User: The target is a bacterial VRR-NUC domain-containing protein.

Target sequence: MSVPIIPTEHQEQSLVIQYCNLRKIPIFHIPNGSYKSLTARIKSKKEGLKAGVPDLMIPVAKGNYHGLFIEMKRVKNSKVSVQQLKWIELLNKQGYKAIVCYGSSAAIKEIEEYIKEK

Starting minibinder: MQFTVEQFRAYVREVEELIRKGGRANIQRAHRIAIVLNYDVQQHPELQRELNPVLERLFKALFAPQ

Structure prediction before any mutation:
């Protein structure tokens, strides 16, 4: 490749999902976006879609944690919103581990460390 | 697909060489290439059977935690 590659957030997240699938680590994406059609957006909100909910969940209990939530961010020029911080704080208070990861490498490291916890 | 299968395999070879050379810059580039290759393959279900095993090999090389 003759030009720099700067992966998008979606590309980073896709690698995390595929890594977990290949490692047979249970993981799922939590829809939290608002880029659907107006009709789908209204229906999704009525059905419980919430802004700021972390992107990924690993429903595996480890130690005193009931599971791991991950908010995916790009490595550069990304900020955690107030709504994201509120959800992260709530989840940590309720006995989940909720973290922000900047890029897929950081996310995979955190996931492997979490899964190793007894 | 953004890359042909031939281009994909060439990038796989570049990732493997970057991992062999080591060092922070080479590993960061290898990781960025792997991210883009993975996304491209996952956009094309018809290629996943052939190319997912190759991606698995790359992930083991990049993220060999043990």
């Amino acid at each position: 490749m003759s030009v720099p590659i700067i992966p998008t957030e979606h590309q980073e997240q896709s690698l995390v999902i595929q890594y977990c699938n290949l490692r047979k680590i249970p993981i799922f994406h939590i829809p939290n976006g608002s880029y659907k059609s107006l009709t789908a957006r209204i229906k999704s909100k009525k059905e419980g879609l919430k802004a700021g909910v972390p992107d990924l969940m690993i429903p595996v209990a480890k130690g005193n944690y009931h599971g791991l939530f991950i908010e995916m961010k790009r490595v550069k020029n990304s900020k955690v919103s107030v709504q994201q911080l509120k959800w992260i704080e709530l989840l940590n208070k309720q006995g989940y581990k909720a973290i922000v990861c900047y890029g897929s490498s950081a996310a995979i490291k955190e996931i492997e460390e979490y899964i190793k916890e007894k | 697909m953004q890359f042909t299968v031939e281009q994909f395999r060439a990038y796989v070879r570049e990732v493997e060489e970057l991992i062999r050379k080591g060092g922070r810059a080479n590993i960061q580039r290898a990781h960025r290439i792997a991210i883009v290759l993975n996304y491209d393959v996952q956009q094309h279900p018809e290629l996943q059977r052939e190319l997912n095993p190759v991606l698995e090999r790359l992930f083991k090389a990049l993220f060999a935690p043990q």

Every structure and binding outcome here is a computed prediction, not a measurement.

The first step makes the binder mutations N38→I and F63→T. How do they change affinity for the target?

Model: They are predicted to lower it. In binder helix 2, N38 hydrogen-bonds to the backbone and side chain of target S14; isoleucine loses those bonds and rests against target L15 and Q18. In helix 3, T63 trades the phenylalanine's contacts with target L15, Y19 and I108 for E112. Either loss could matter. The starting design remains the parent sequence.

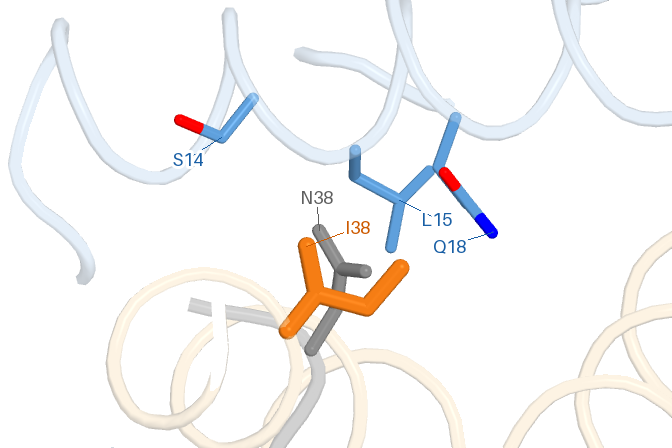
N38→I, with the old side chain in gray, the new one in orange and target S14, L15 and Q18 in blue. In every panel, a dashed line is a polar contact in that particular model; the description keeps to bonds found in a majority of the models.

User: After N38→I alone, does the binder bind more or less avidly?

Model: Less avidly, the prediction suggests. I38 again lies against target L15 and Q18 without bonding to S14. With binder F63 intact, this mutation is unfavorable by itself, plausibly because nonpolar contact cannot replace the asparagine's polar fit.

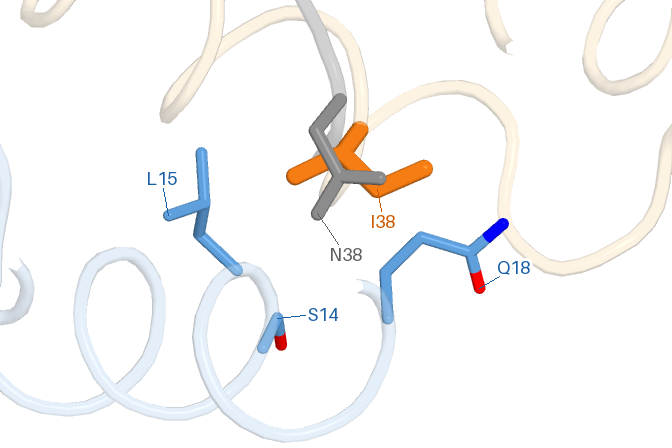
N38→I beside target S14, L15 and Q18.

User: Can a variant with R32→D and F59→M out-bind the parent sequence?

Model: No, it is predicted to tie. D32 stays against target P7 but loses the arginine's hydrogen bond to the I5 backbone. M59 keeps target Y19 while giving up L15, Q18 and L22. Binder L55 now reaches target L15 and L22, which may compensate. Neither mutation is kept.

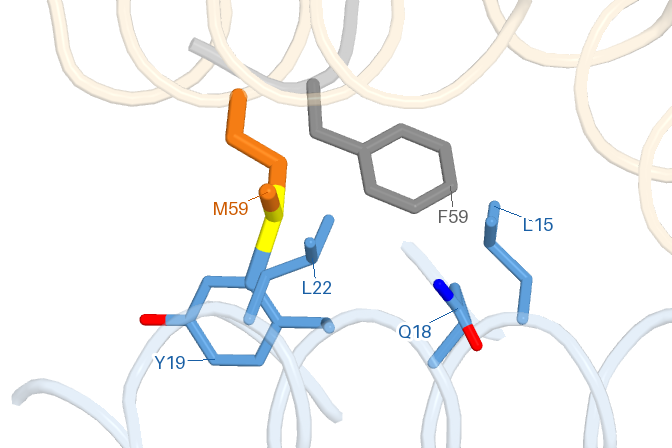
F59→M with target L15, Q18, Y19 and L22.

User: Would Q42→F disrupt binding?

Model: No, it greatly enhances predicted binding. Q42, in a binder loop, only grazes target S14 and Q18, and F42 has no consistent target partner, so its own contacts do not explain the gain. Helix 3 contacts do shift: binder N52, L55 and F59 pick up target L22, L15 and I108, respectively, while F59 leaves target Q18 and L22, and binder F63 leaves L15. This variant becomes the parent sequence.

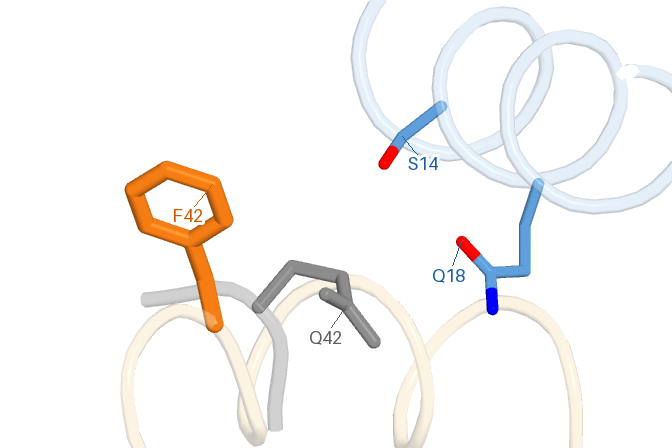
Q42→F near target S14 and Q18.

User: Pick the word for binding with N38→L and L62→E: stronger or weaker?

Model: Weaker, as modeled. L38 touches target L15 and Q18 but forfeits the hydrogen bonds to S14. In helix 3, E62 gains a hydrogen bond to target S105, which the leucine only brushes. The loss at S14 may outweigh that gain, though this step does not separate them. Both mutations are dropped.

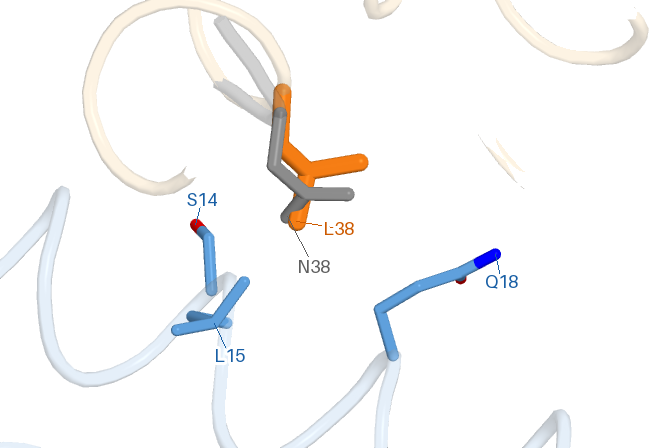
N38→L with target S14, L15 and Q18.

User: Does pairing N38→Y with E56→L improve binding, or is it a liability?

Model: It is a large predicted liability. Y38 lies against target S14, L15 and Q18 and hydrogen-bonds to Q18 instead of S14. Binder position 56, in helix 3, touches target L22 either way. The bulky ring's altered bonding is a plausible cause, but E56→L may contribute. The parent sequence stands.

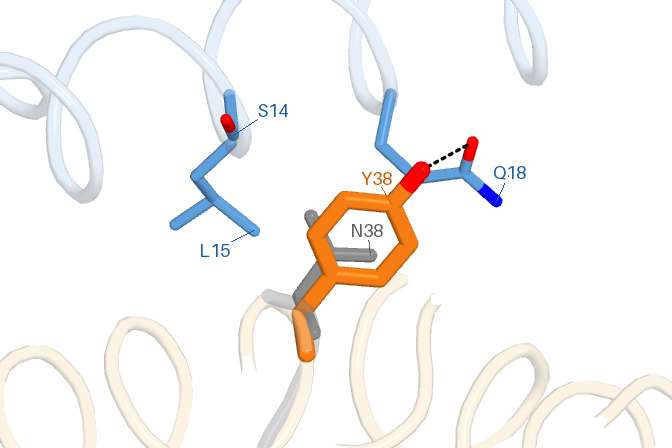
N38→Y beside target S14, L15 and Q18.

User: How do Y39→F and L55→Q change affinity?

Model: They are expected to lower it sharply. In the parent sequence, Y39 in helix 2 covers target H10, Q11 and S14, and L55 in helix 3 meets target L15. The variant cannot be placed reliably on the target, so its contacts are unknown. Removing a hydroxyl beside polar residues could hurt, as could putting an amide against a leucine. Neither mutation is retained.

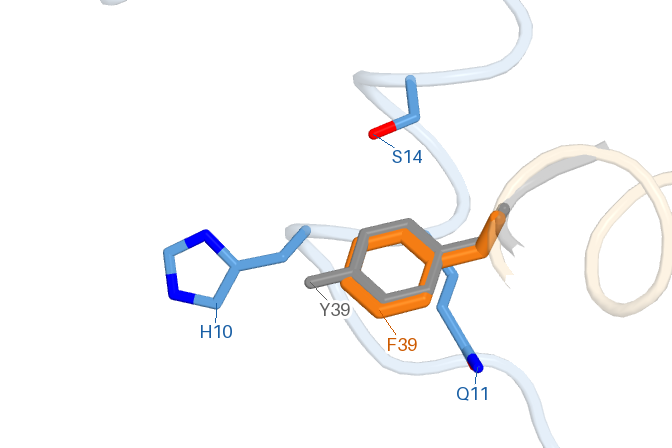
Y39→F with target H10, Q11 and S14.

User: After F59→V and L62→V, does the binder hold on more or less avidly?

Model: Far less avidly, by prediction. Binder F59 spans target L15, Y19 and I108, whereas valine reaches only Y19. Binder position 62 stays marginal, skimming target S105, and binder F63 loses target Y19. Poorer coverage of this hydrophobic patch is a likely reason, and the pair is set aside.

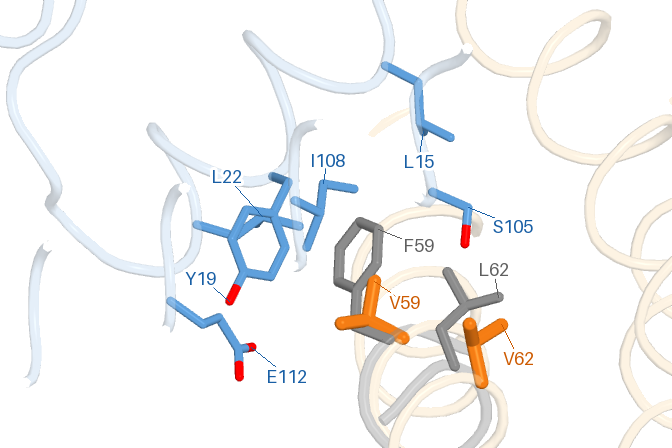
F59→V and L62→V with target L15, Y19, L22, S105, I108 and E112.

User: Can the variant with R32→G and I35→H out-bind the parent sequence?

Model: No, it is predicted to fall far short. G32 loses contact with target P7. H35, also in helix 2, keeps the isoleucine's target neighbors, P7, Q11, E12 and L15, and adds hydrogen bonds to E12 and S104. However, binder N38 loses its bond to the target S14 side chain, and binder Y39 loses S14 too. Histidine may crowd the site, or glycine may loosen the helix. The parent sequence is unchanged.

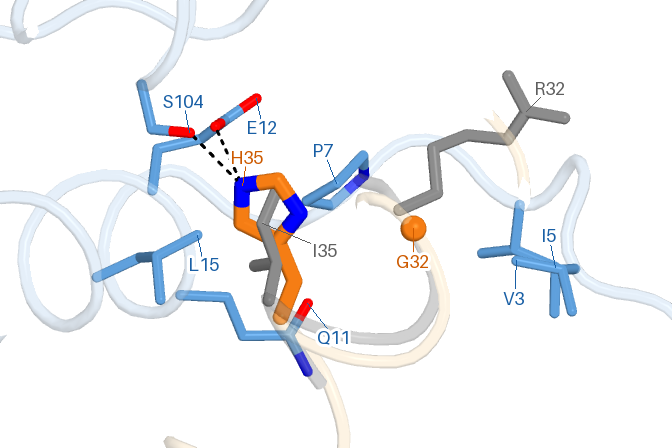
I35→H and R32→G with target V3, I5, P7, Q11, E12, L15 and S104.

User: Would E16→Q disrupt binding?

Model: No, modeled binding looks undisturbed. This helix 1 position makes no lasting target contact with either side chain, so its charge probably matters little to the interface. The mutation is not adopted.

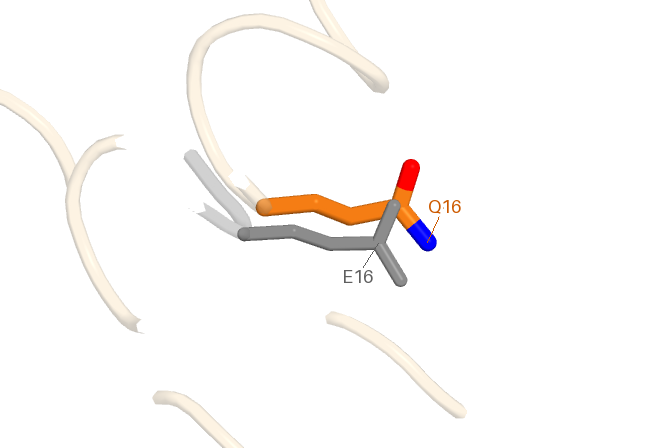
E16→Q, with no target residue close enough to be drawn.

User: Which word fits binding with Y39→T: stronger or weaker?

Model: Weaker, in the prediction. Of the tyrosine's target partners, H10, Q11 and S14, threonine keeps only Q11. Its binder neighbors also suffer: R32 loses target P7, I35 loses target E12, and N38 loses its bond to the S14 side chain. The large ring may help seat helix 2, and Y39 stays.

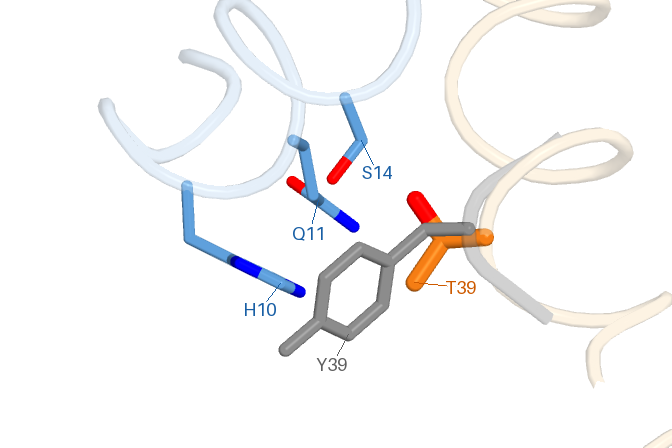
Y39→T beside target H10, Q11 and S14.

User: Does Q48→R improve binding, or is it a liability?

Model: Neither; it is predicted to be neutral. In helix 3, glutamine and arginine alike only skim target Q18, and the added charge finds no target partner. The parent sequence keeps Q48.

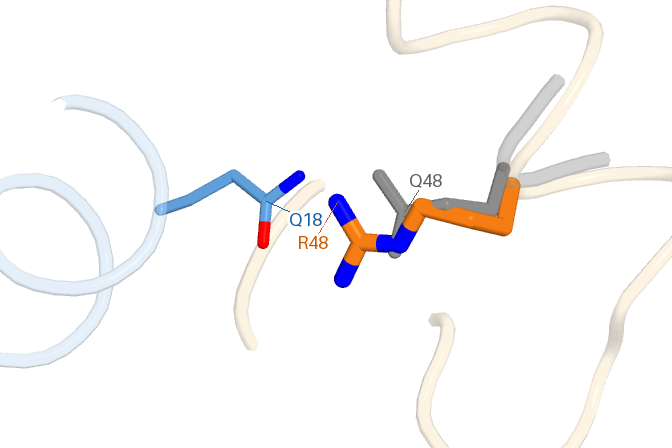
Q48→R near target Q18.

User: How does N38→H change affinity?

Model: It lowers the computed affinity. Histidine preserves the hydrogen bonds to the backbone and side chain of target S14, stays against L15 and Q18, and now also leans on S14. Binder V36 gains target I5, while binder E56 loses target L22. These contacts do not clearly explain the decline; the site may need the asparagine's compact shape as well as its bonding. N38 stays.

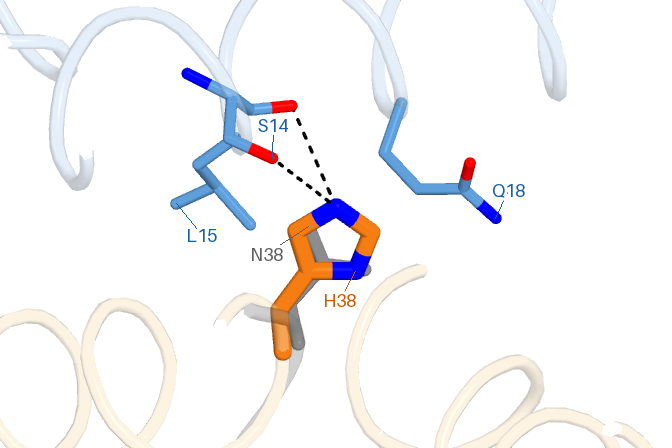
N38→H with target S14, L15 and Q18.

User: After Q28→F and F63→L, does the binder bind more or less avidly?

Model: More avidly, the prediction suggests. Binder position 28, in helix 2, has no persistent target contact before or after. L63 meets the same target residues as the phenylalanine: Y19, I108, K109 and E112. Binder E56 loses target L22. The contacts do not account for the gain, and neither mutation can be credited alone. Both enter the parent sequence, joining Q42→F.

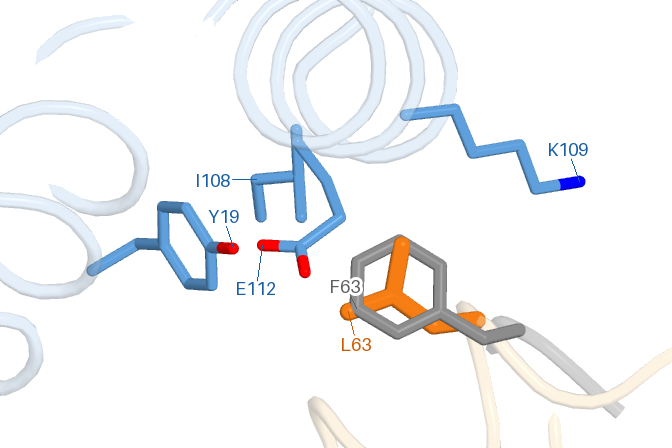
F63→L with target Y19, I108, K109 and E112.

User: Can a variant with F59→L and L63→K out-bind this parent sequence?

Model: No, its predicted binding falls far short. L59 keeps target Y19 and I108 but loses L15. K63 forms a salt bridge with target E112, yet gives up Y19, I108 and K109 and sits near the positive charge of target R23. Lost hydrophobic contact and repulsion may both count. Neither mutation is kept.

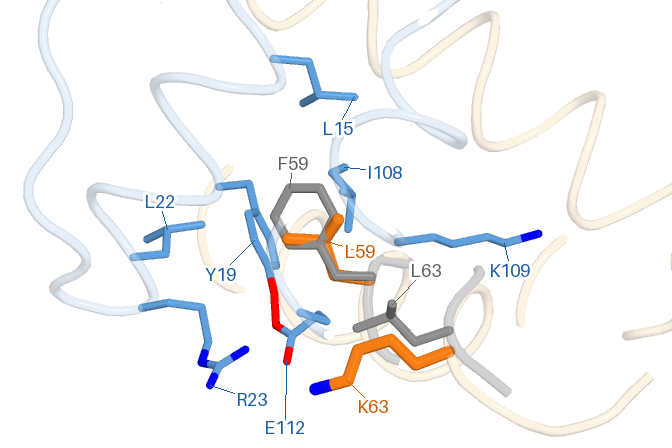
L63→K and F59→L with target L15, Y19, L22, R23, I108, K109 and E112.

User: Would F59→L alone disrupt binding?

Model: Yes, modeled binding is severely disrupted. Leucine again loses target L15, now touching Y19, R23 and I108, and binder L63 loses target I108. New contacts from binder L55 and E56 to target L22 do not rescue it. The phenyl ring probably fills this patch better than a short, branched side chain. Flexible methionine ties in the earlier step, but alongside R32→D and in a different parent sequence. F59 stays.

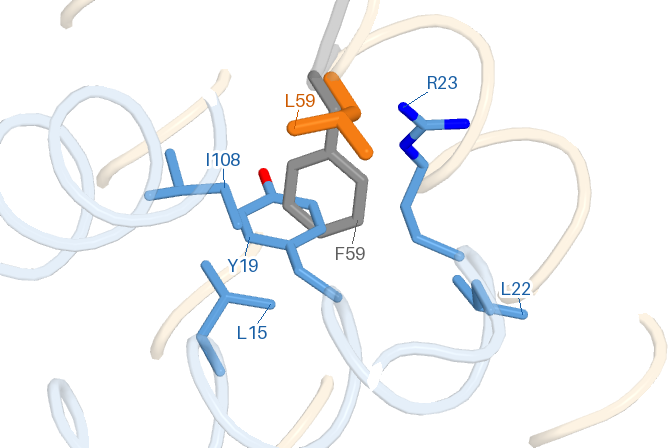
F59→L beside target L15, Y19, L22, R23 and I108.

User: Pick the word for binding with R32→M and N38→Y: stronger or weaker?

Model: Much weaker, as predicted. M32 touches target P7 but lacks the arginine's hydrogen bond to the I5 backbone. Y38 again bonds to target Q18 in place of S14. Both steps containing N38→Y fare very poorly, which casts suspicion on tyrosine without isolating it. The parent sequence stands.

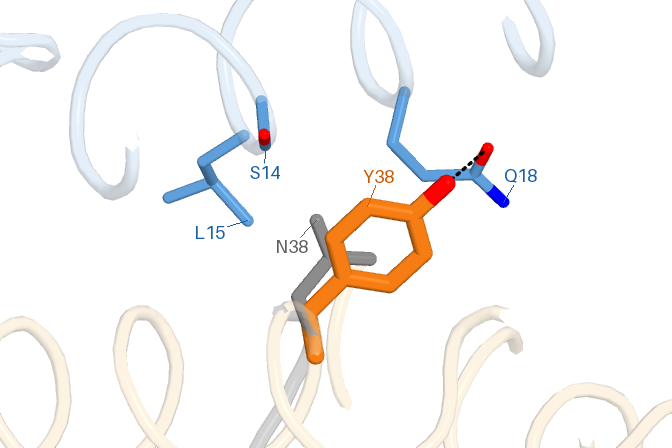
N38→Y with target S14, L15 and Q18.

User: Do N52→V and L63→M improve binding, or are they a liability?

Model: They are a predicted liability. In helix 3, V52 keeps contact with target L22 but loses the asparagine's hydrogen bond to Q18. M63 retains the leucine's target partners, Y19, I108, K109 and E112. The missing bond may be responsible, although binder N38 gains one to Q18 and methionine could simply fit less well. Both mutations are dropped.

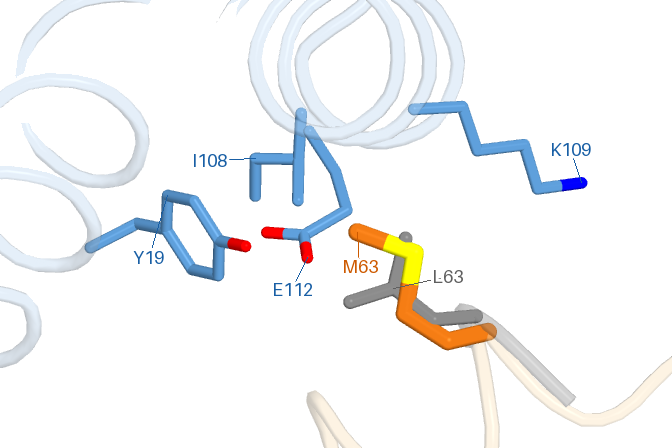
L63→M with target Y19, I108, K109 and E112.

User: Which design comes out best overall?

Model: The one carrying Q28→F, Q42→F and F63→L. It is predicted to bind far better than the starting design, and its interface is modeled with confidence.

Final sequence: MQFTVEQFRAYVREVEELIRKGGRANIFRAHRIAIVLNYDVFQHPELQRELNPVLERLFKALLAPQ

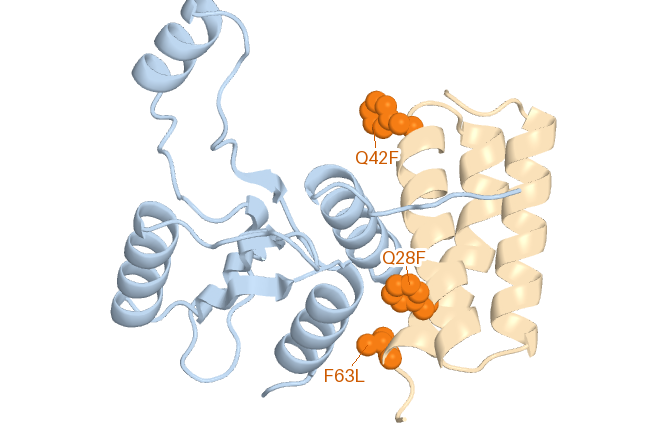
The whole final complex, with the target in pale blue, the binder in pale orange and the side chains that differ from the start as orange spheres.

User: What does this target want from a binder?

Model: The predictions favor a closely fitted, partly polar helix 2 beside a largely hydrophobic helix 3. In helix 2, they favor compact N38 hydrogen-bonding to target S14 and the large ring of Y39 across target H10, Q11 and S14. Nonpolar I35 sits among target P7, Q11, E12 and L15, and R32 bonds to the target I5 backbone, though neither is mutated alone. Binder H31 bonds to target S104, and binder Y11 and V36 cover the target's N-terminal loop; these go untested.

In helix 3, the predictions favor aromatic F59 across target L15, Y19 and I108, with hydrophobic L55 against target L15 and L63 against target Y19 and I108. Polar N52 supplies a hydrogen bond to target Q18. The evidence for binder positions 52, 55 and 63 comes only from paired mutations. Binder F42 is strongly favored, and F28 is favored together with L63, although neither phenylalanine contacts the target consistently.

The predictions argue against replacing binder N38 with hydrophobic or bulkier residues, shrinking Y39, or putting a short, branched side chain at position 59. Variants with polar residues at binder positions 35, 55 or 63 also fare worse, each alongside another mutation, and a new hydrogen bond or salt bridge is no assurance of better predicted binding.